Researcher: The target is a small secreted protein from the bacterium Pseudonocardia, and the sequence shown may be only one domain of it.
Target sequence: MRLPRSVGAIGASLTVLLVAGCGGDAEAVTWSDQVCGAMVAFRDTVSSAAAKVTATDTPAKVQELADFTGNAVTAAQGAIADLDAVGDPPVEGGDTVVTTLKQRMTVVRTTFATAKSQIDVVDVGGPDAEAALRSAVAPLQNLTSLPDPAATLEANPDLREALSAAPRCRDLRQDGAGG
The binder is a 68-residue minibinder, and this is the first lead.
Starting binder sequence: QSLLELLKSSSNGWRKFWAILVIFIILIIIFEELKKEFKKKGEANEEEAEEFKKEFKEEMKIFREALQ

Structure prediction before any mutation:
């Protein structure tokens, strides 16, 4: 009578379930998941930072918005670094996907950095502090016109199936619209 | 907030994320102006201003949840 209190489930093993029956290139799925993962991590980091903006009085609001925009700059830089680290794409045109997404994230980084610079010089005691804040963040509206990063992968015919199979690509796409 | 529900149903996730984020930031910035106008136009007292603040916080909670 031996009591296997430890789970010999080969827990340390790489339960690498190579179930290669589903079609789709596993390398393309893994690579696409990493690319989409960079974008998901950016989104989640910025969302978390935005949720910390709770102040309604002007001095605290100015400080919290400066902190938020600074954190967003860091998140955009992190996404660019993540995209650099994804590795060689397994399909033709994958380099263009990465370059395109990095360029868009550079626009994001610059937009938040400019907003932070403007917030940092707001006179919190001045009569126009809230108008100055609004002017500083107004360019953030331009970010709503950035193309969907999943659409960039979808435009590559060799990534289209991988996009559907990659969990973080589905996460990136399935917001609200799927019901 | 009914417009927010339309926004949530009308865009893909990435554009929806940006739209919600931008609206949230703008609302935070203009909160004091909204409070002043509510107080002035309604001839509100401190109790009514506090109720407006509670309602605003509830709406901002909805925005925060939408960002998640």
């Amino acid at each position: 009578m031996r009591l296997p209190r430890s789970v010999g489930a080969i827990g340390a093993s790489l339960t690498v379930l190579l179930v290669a029956g589903c079609g789709g290139d596993a390398e393309a799925v893994t690579w696409s998941d990493q690319v989409c993962g960079a974008m998901v991590a950016f989104r989640d980091t910025v969302s978390s930072a935005a949720a910390k903006v709770t102040a309604t009085d002007t001095p605290a609001k100015v400080q919290e918005l400066a902190d938020f925009t600074g954190n967003a700059v860091t998140a955009a830089q992190g996404a660019i670094a993540d995209l650099d680290a994804v590795g060689d794409p397994p399909v033709e045109g994958g380099d263009t996907v990465v370059t395109t997404l990095k360029q868009r994230m550079t626009v994001v980084r610059t937009t938040f950095a400019t907003a932070k610079s403007q917030i940092d010089v707001v006179d919190v005691g001045g009569p126009d502090a809230e108008a100055a804040l609004r002017s500083a963040v107004a360019p953030l509206q331009n970010l709503t016109s950035l193309p969907d990063p999943a659409a960039t992968l979808e435009a590559n015919p060799d990534l289209r199936e991988a996009l559907s199979a990659a969990p973080r690509c589905r996460d990136l796409r399935q917001d609200g619209a799927g019901g | 907030q009914s417009l927010l529900e339309l926004l949530k149903s009308s865009s893909n996730g990435w554009r929806k994320f940006w739209a919600i984020l931008v609206i949230f930031i703008i609302l935070i910035i203009i909160f004091e102006e909204l409070k002043k106008e509510f107080k002035k136009k309604g001839e509100a007292n401190e109790e009514e201003a506090e109720e407006f603040k509670k309602e605003f916080k509830e709406e901002m909670k909805i925005f925060r949840e939408a960002l998640q």
Where does the binder sit?

Modeller: On a largely helical surface of the target. Its greasy centre includes the target's Phe42, Val46, Leu65, Phe68, Val108, Phe112, Val137, Leu140 and Leu143. Charged residues surround it: Arg43, Lys61, Glu130, Arg134, Asp148 and Asp175. The binder's long second helix does most of the work, with Trp14, Phe17, Trp18, Leu21, Ile25 and Ile29 facing the target, while Arg64 and Leu67 on its third helix touch the edge. All of this is modelled: the structures and the binding effects described here are computed, and none has been measured.

Researcher: Take a mutant with two mutations in the second helix: leucine in place of Trp18 and leucine in place of Val22. How does it fare?

Modeller: It is a poorer predicted binder, so the starting design remains the current lead. Trp18 packs on the target's Phe42, Val108, Phe112, Leu143 and Thr144; Leu18 keeps only Leu143. At position 22, contact with Leu140 stays but Gln141 is lost. The smaller side chain at 18 probably fills the greasy pocket less well, though the two mutations are not separated.

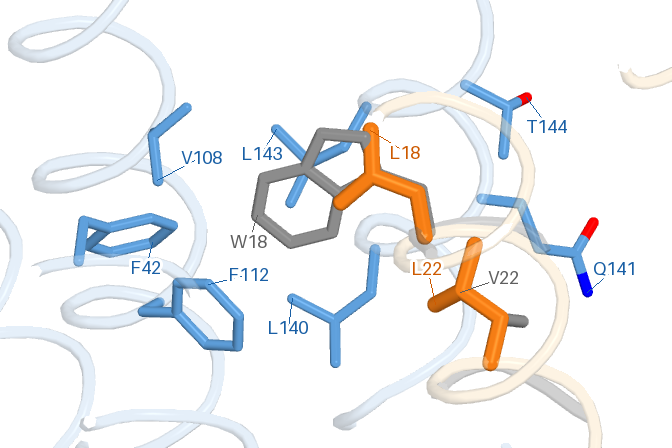
Leucine in place of Trp18 and of Val22, near the target's Phe42, Val108, Phe112 and Leu143, with the old side chains gray, the new ones orange and the target's residues blue. Throughout, dashed lines are the polar contacts of just the one model drawn; the discussion ignores those that don't recur across predictions.

Researcher: Next, glutamine in place of Leu21, together with glycine in place of Glu33?

Modeller: This pair is predicted to be severely damaging, and the current lead stands. Leu21 packs on the target's Val46 and Phe68, and Glu33 forms a salt bridge with Arg134 despite having Glu130 close by. The mutant's placement is too uncertain to read new contacts from. A plausible reason is that polar glutamine suits a greasy spot badly while glycine has no charge to offer Arg134, but the shares are unknown.

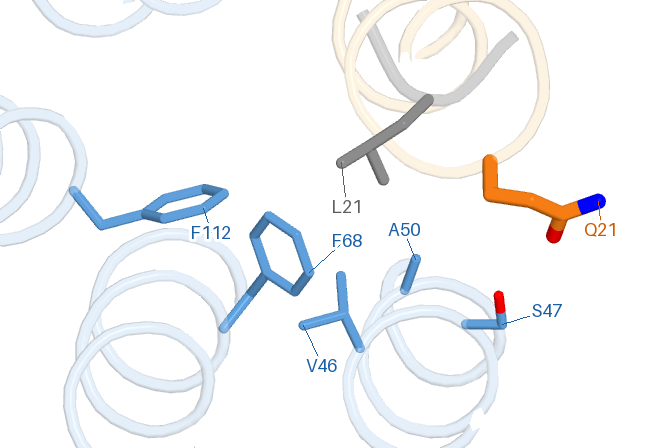
Glutamine in place of Leu21, shown with the target's Val46, Ala50 and Phe68.

Researcher: What about arginine in place of Phe17, with aspartate in place of Glu32?

Modeller: Predicted binding is about level, so the lead is unchanged. Phe17 packs on the target's Phe42, Arg43 and Val46. Arg17 touches only Arg43, a like charge, but hydrogen-bonds to Ser47. Asp32 sits near Glu130, another like charge, where Glu32 had only slight contacts. The new hydrogen bond may offset some of the lost packing.

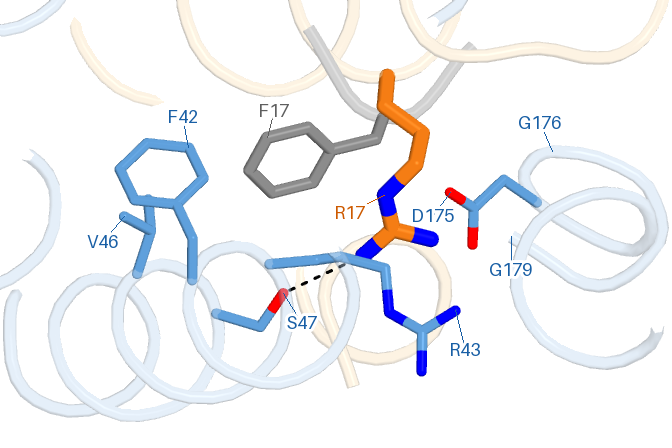
Arginine in place of Phe17, beside the target's Phe42, Arg43, Val46 and Ser47.

Researcher: And aspartate at position 32 again, this time with phenylalanine in place of Val22?

Modeller: This mutant is predicted to be tolerated, with no clear gain, and does not replace the lead. Phe22 keeps the target's Leu140 and Gln141 and adds Ala138. Asp32 gains a hydrogen bond to Thr58 but lies against Glu130. Elsewhere, Asn12 loses Asp148 and Leu21 loses Val46. Gains and losses may roughly cancel.

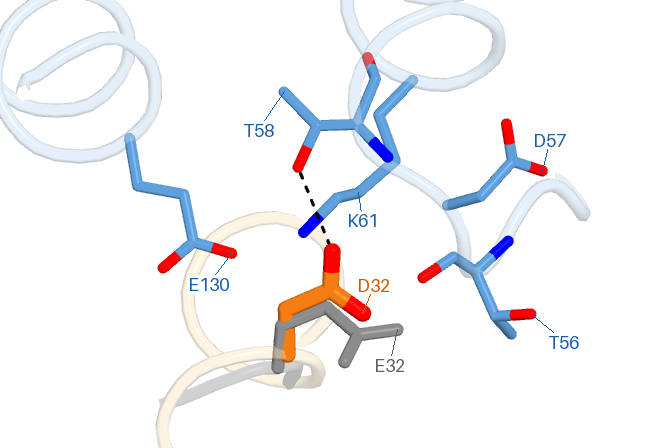
Aspartate in place of Glu32, near the target's Thr56, Thr58, Lys61 and Glu130.

Researcher: Consider asparagine in place of Gly13, in the loop before the second helix, and lysine in place of Ala19.

Modeller: The prediction hardly moves, and the lead stays. Gly13 has only marginal contact with the target's Leu172 and Arg173, while Asn13 packs on Gln174. Lys19 rests on Thr144, which Ala19 scarcely reached. Both sites look peripheral, so modest new contacts there may count for little.

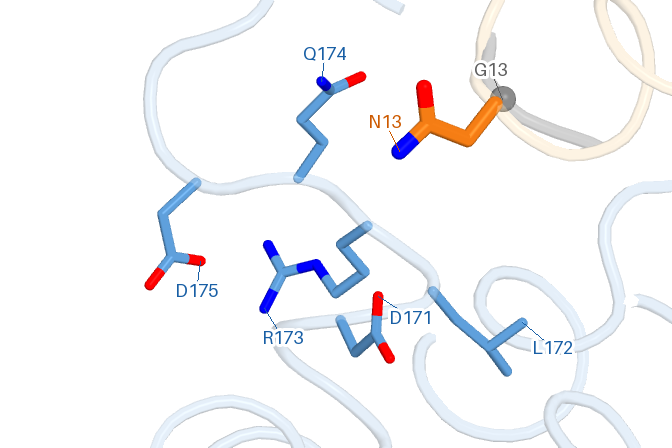
Asparagine in place of Gly13, near the target's Leu172, Arg173, Gln174 and Asp175.

Researcher: Now tyrosine in place of Ile28 and glutamine in place of Glu32?

Modeller: The mutant comes out behind in the prediction, leaving the lead as it was. That is surprising from the contacts alone. Ile28 packs on the target's Val53 and Lys61, and its backbone hydrogen-bonds to Lys61. Tyr28 touches more residues, including Thr54, Ala55 and Leu65, and hydrogen-bonds to Glu64 and the backbone of Ala55, but the backbone bond to Lys61 is gone. Gln32 packs on Thr56. The contact list does not settle why this is worse.

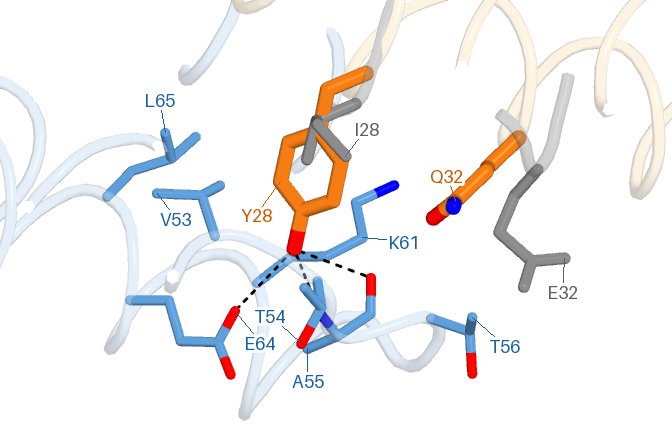
Tyrosine in place of Ile28 and glutamine in place of Glu32, near the target's Val53, Ala55, Thr56, Lys61 and Glu64.

Researcher: How about glutamine in place of Asn12 and methionine in place of Phe24?

Modeller: No real change is predicted, so the lead holds. Asn12 packs on the target's Asp148; Gln12 makes only faint contact with Asp148 and Asp175. Met24 still packs on Ala50, as Phe24 does. One greasy side chain replacing another may explain the small effect at 24.

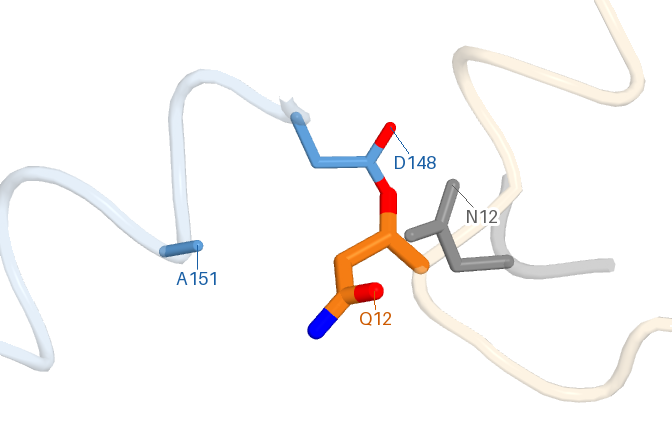
Glutamine in place of Asn12, beside the target's Asp148 and Ala151.

Researcher: Try tryptophan in place of Phe17 and tyrosine in place of Phe24.

Modeller: The modelled interface improves, and this mutant becomes the current lead. Trp17 keeps all of Phe17's packing on the target's Phe42, Arg43 and Val46, and adds a hydrogen bond to Ser47. Tyr24 gives up Ala50 but hydrogen-bonds to the backbone of Val53, a bond that Arg64 loses. Aromatic side chains that can also hydrogen-bond plausibly suit this mixed surface, though the credit cannot be divided.

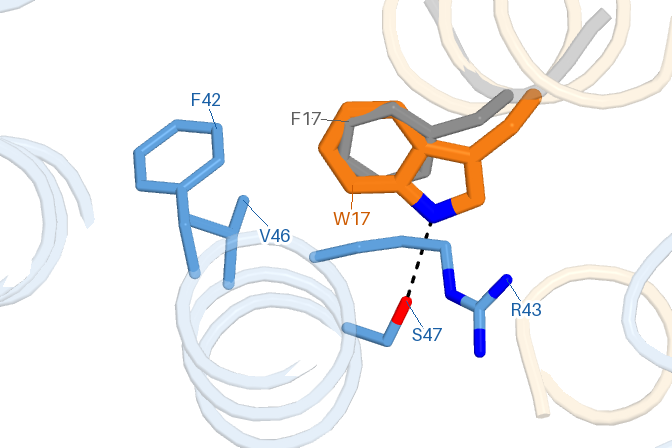
Tryptophan in place of Phe17, shown with the target's Phe42, Arg43, Val46 and Ser47.

Researcher: On that new lead, alanine in place of Leu21 and leucine in place of Ile28?

Modeller: Predicted binding drops sharply, and the lead is kept. Leu21 packs on the target's Val46 and Phe68; Ile28 packs on Thr54 and Lys61 and makes the backbone hydrogen bond to Lys61. No reliable placement emerges for the mutant, so its contacts are unknown. Alanine's small size could leave a gap at 21, but the pair does not show which mutation does the harm.

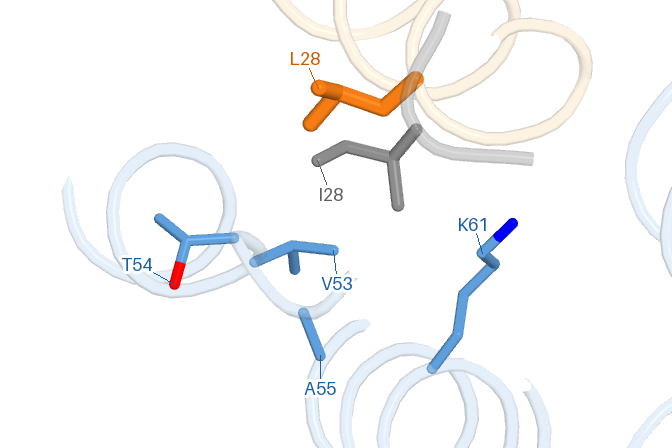
Leucine in place of Ile28, near the target's Val53, Thr54, Ala55 and Lys61.

Researcher: Serine in place of Asn12, with threonine in place of Ile23?

Modeller: This one comes out ahead in the prediction and is carried forward as the current lead. The contacts do not explain it: Asn12 packs on the target's Asp148, Ser12 has no lasting contact, and neither Ile23 nor Thr23 steadily touches the target. Any benefit may arise away from the interface.

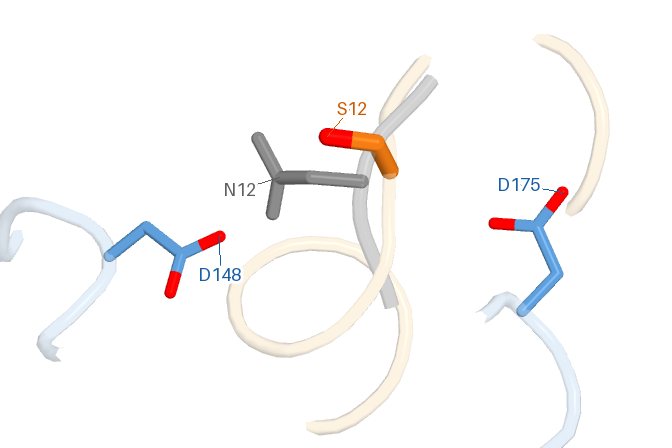
Serine in place of Asn12, near the target's Asp148 and Asp175.

Researcher: What of methionine in place of Phe31, with isoleucine in place of Ala66 on the third helix?

Modeller: It is predicted to diminish binding, so the lead does not change. Met31 still packs on the target's Thr56, as Phe31 does. Ala66 shares a backbone-to-backbone hydrogen bond with Gly179 that is absent with Ile66, and Arg64 no longer packs on Ala51. Those losses at the third helix may contribute, but the loss of an aromatic ring at 31 cannot be excluded.

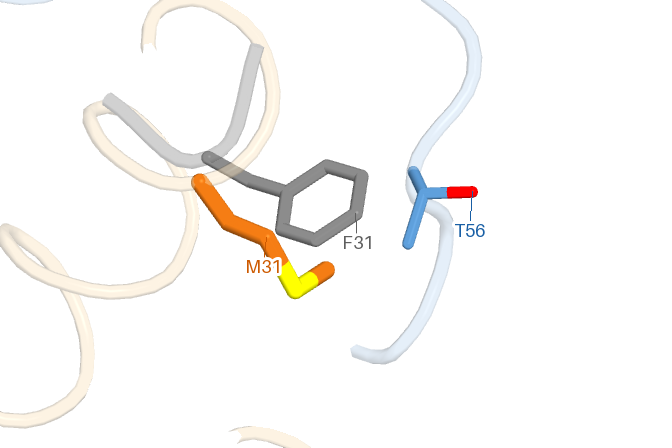
Methionine in place of Phe31, beside the target's Thr56.

Researcher: Three together: arginine in place of Lys16, valine in place of Ile29 and threonine in place of Ile30.

Modeller: The triple mutant is a better predicted binder and takes over as the current lead. Arg16 keeps the salt bridge with the target's Asp175. Val29 still packs on Leu133, Arg134 and Val137, but drops Leu65 and the backbone hydrogen bond to Lys61. Position 30 only grazes Arg134 either way. Lys57 now packs on Thr56, and Gln68 hydrogen-bonds to the backbone of Ser47. Those small gains may help, but no single mutation can be credited.

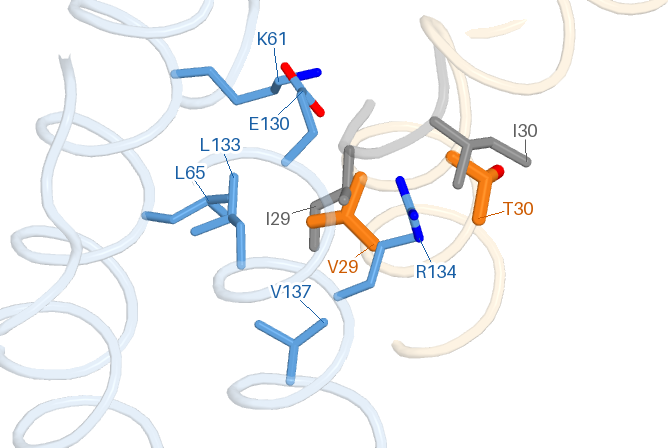
Valine in place of Ile29 and threonine in place of Ile30, near the target's Leu65, Leu133, Arg134 and Val137.

Researcher: Does proline in place of Gly13, with lysine in place of Ala19, alter that lead?

Modeller: Barely; the mutant is predicted to be neutral and the lead remains. Pro13 packs on the target's Arg173 and Gln174, where Gly13 made only light contact, and Lys19 packs on Thr144. Ser12 picks up Asp148, while Lys57 loses Thr56. As with Asn13 and Lys19, extra contacts at this edge bring no predicted gain.

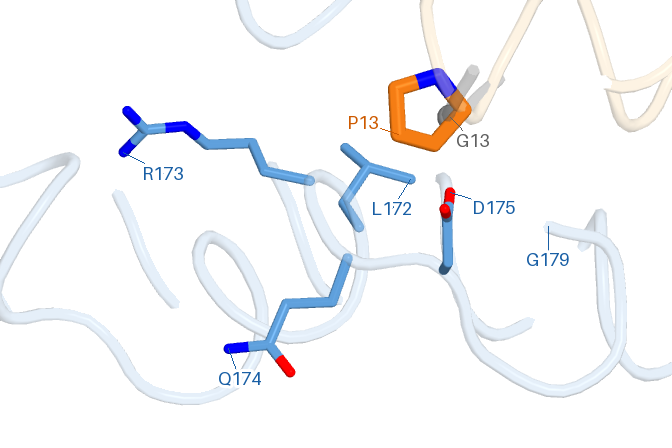
Proline in place of Gly13, near the target's Leu172, Arg173, Gln174 and Asp175.

Researcher: Then methionine in place of Trp18 and valine in place of Leu21?

Modeller: The modelled interface deteriorates, and the lead stays put. Trp18 packs on the target's Phe42, Val108, Phe112, Leu143 and Leu146; Met18 holds only Leu143 and Thr144. Val21 falls back to marginal contact with Val46 and Phe68, which Leu21 packs on. Lost greasy contact at both positions is a likely reason, in unknown proportions.

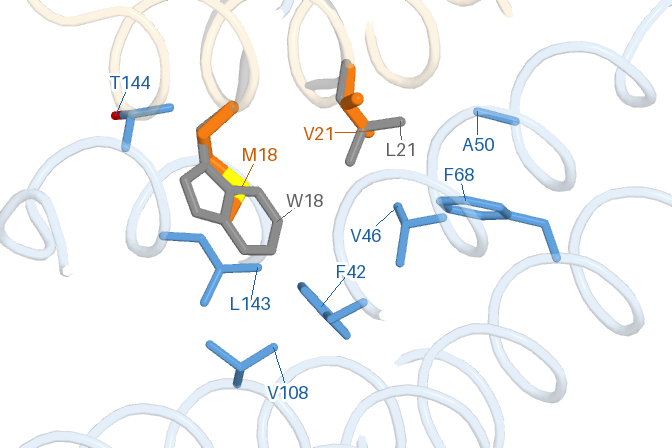
Methionine in place of Trp18 and valine in place of Leu21, near the target's Phe42, Val46, Phe68, Val108 and Leu143.

Researcher: Glutamine in place of Trp17 and asparagine in place of Phe31?

Modeller: Predicted binding is weaker, so the lead is retained. Gln17 keeps the target's Arg43 and the hydrogen bond to Ser47, but loses Phe42 and Val46. Asn31 swaps packing on Thr56 for a hydrogen bond to Lys61. Two aromatic side chains give way to polar ones, and the hydrogen bonds apparently do not make up for the lost packing.

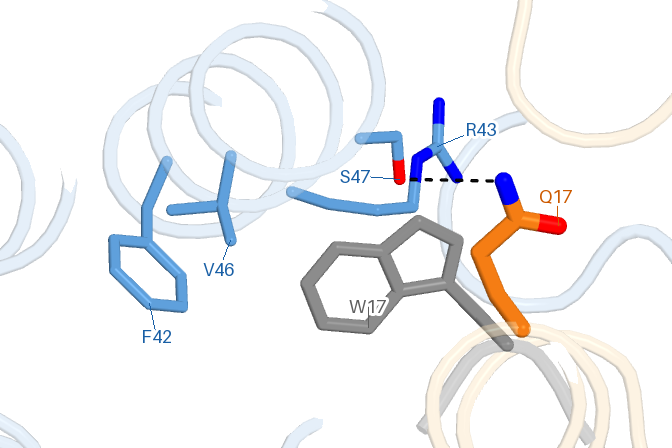
Glutamine in place of Trp17, beside the target's Phe42, Arg43, Val46 and Ser47.

Researcher: Valine at position 21 again, now with lysine in place of Arg15 and arginine in place of Lys36?

Modeller: This mutant is predicted to be far poorer, and the lead survives. Val21 again only skims the target's Val46 and Phe68. Position 15 keeps its positive charge and its marginal contacts, and Arg36 even gains a salt bridge with Glu130. The shortened side chain at 21 is the likeliest culprit, but the other two mutations are not ruled out.

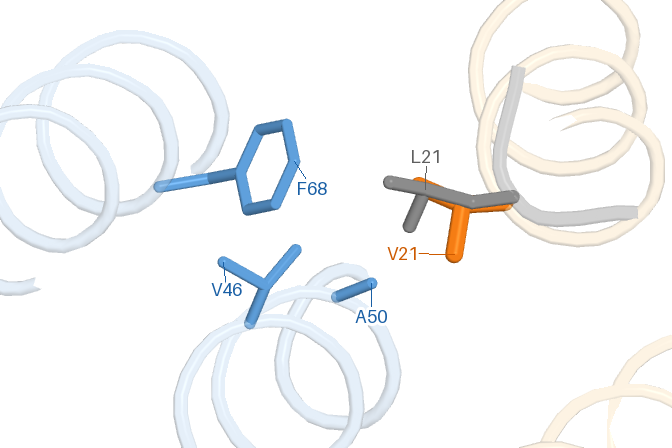
Valine in place of Leu21, shown with the target's Val46, Ala50 and Phe68.

Researcher: And leucine in place of Arg16 with tyrosine in place of Arg64?

Modeller: The pair is predicted to be unfavourable, so the lead is not replaced. Arg16 has a salt bridge with the target's Asp175; Leu16 packs on Gly176 instead. Tyr64 keeps Ala51 but loses Thr54, and the backbone hydrogen bond from Leu67 to Ser47 disappears. Losing the charge pairing with Asp175 probably hurts, though Tyr64 may share the blame.

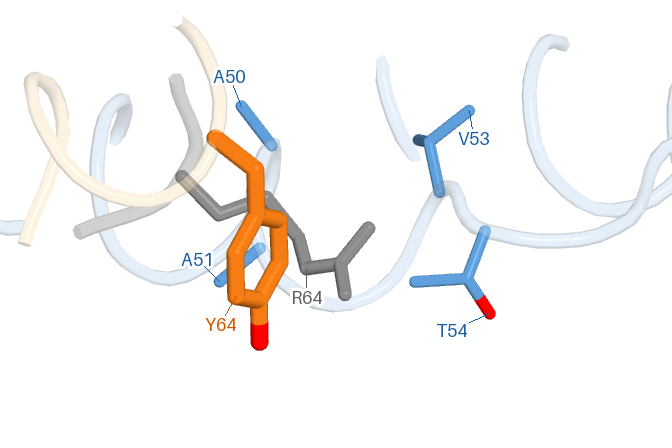
Tyrosine in place of Arg64, near the target's Ala50, Ala51, Val53 and Thr54.

Researcher: Which design stands as the overall best?

Modeller: The triple mutant with Arg16, Val29 and Thr30, which also carries Trp17, Tyr24, Ser12 and Thr23 from the earlier leads. It is predicted to bind far better than the starting design, with a confidently modelled interface.
Best binder sequence: QSLLELLKSSSSGWRRWWAILVTYIILIVTFEELKKEFKKKGEANEEEAEEFKKEFKEEMKIFREALQ

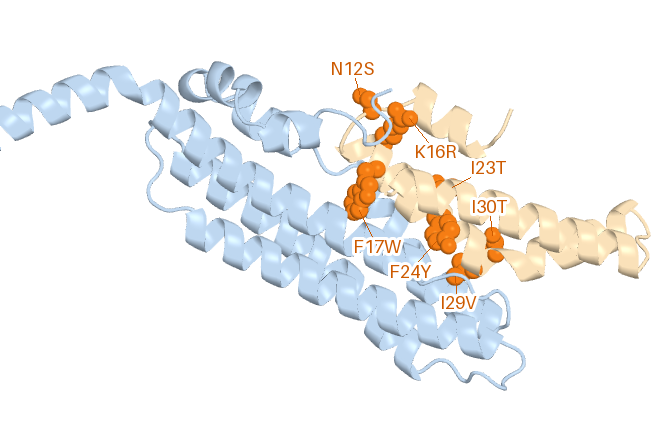
The whole complex, target pale blue and binder pale orange, with the side chains that differ from the start as orange spheres.

Researcher: What, then, does this target want from a binder?

Modeller: The predictions favour a greasy second helix with polar and charged contacts around it. Position 21 gives the most consistent signal: leucine, reaching the target's Val46 and Phe68, is preferred, and every mutant with glutamine, alanine or valine there is predicted to be worse, though always alongside other mutations. Position 18 favours tryptophan across Phe42, Val108, Phe112 and Leu143; leucine and methionine both accompany losses.

At 17, tryptophan looks best supported, combining packing with a hydrogen bond to Ser47. Yet arginine in place of the original phenylalanine was predicted to be neutral, so an aromatic there is a preference, not a proven need. Tyrosine at 24 arrived with Trp17 and shares its credit. Isoleucine at 28 and phenylalanine at 31 are best kept, with less certainty, since their replacements were also tested in combination.

Around the edge, a positive side chain at 16 suits Asp175, and Glu33 suits Arg134. Things to avoid are shrinking or polar replacements at 21, smaller ones at 18, and giving up the charge at 16. Positions 13 and 19 seem forgiving, and extra contacts there earn little. The gains that came with Ser12 and Thr23, and with Val29 and Thr30, are a caution: counting contacts alone does not explain every predicted improvement.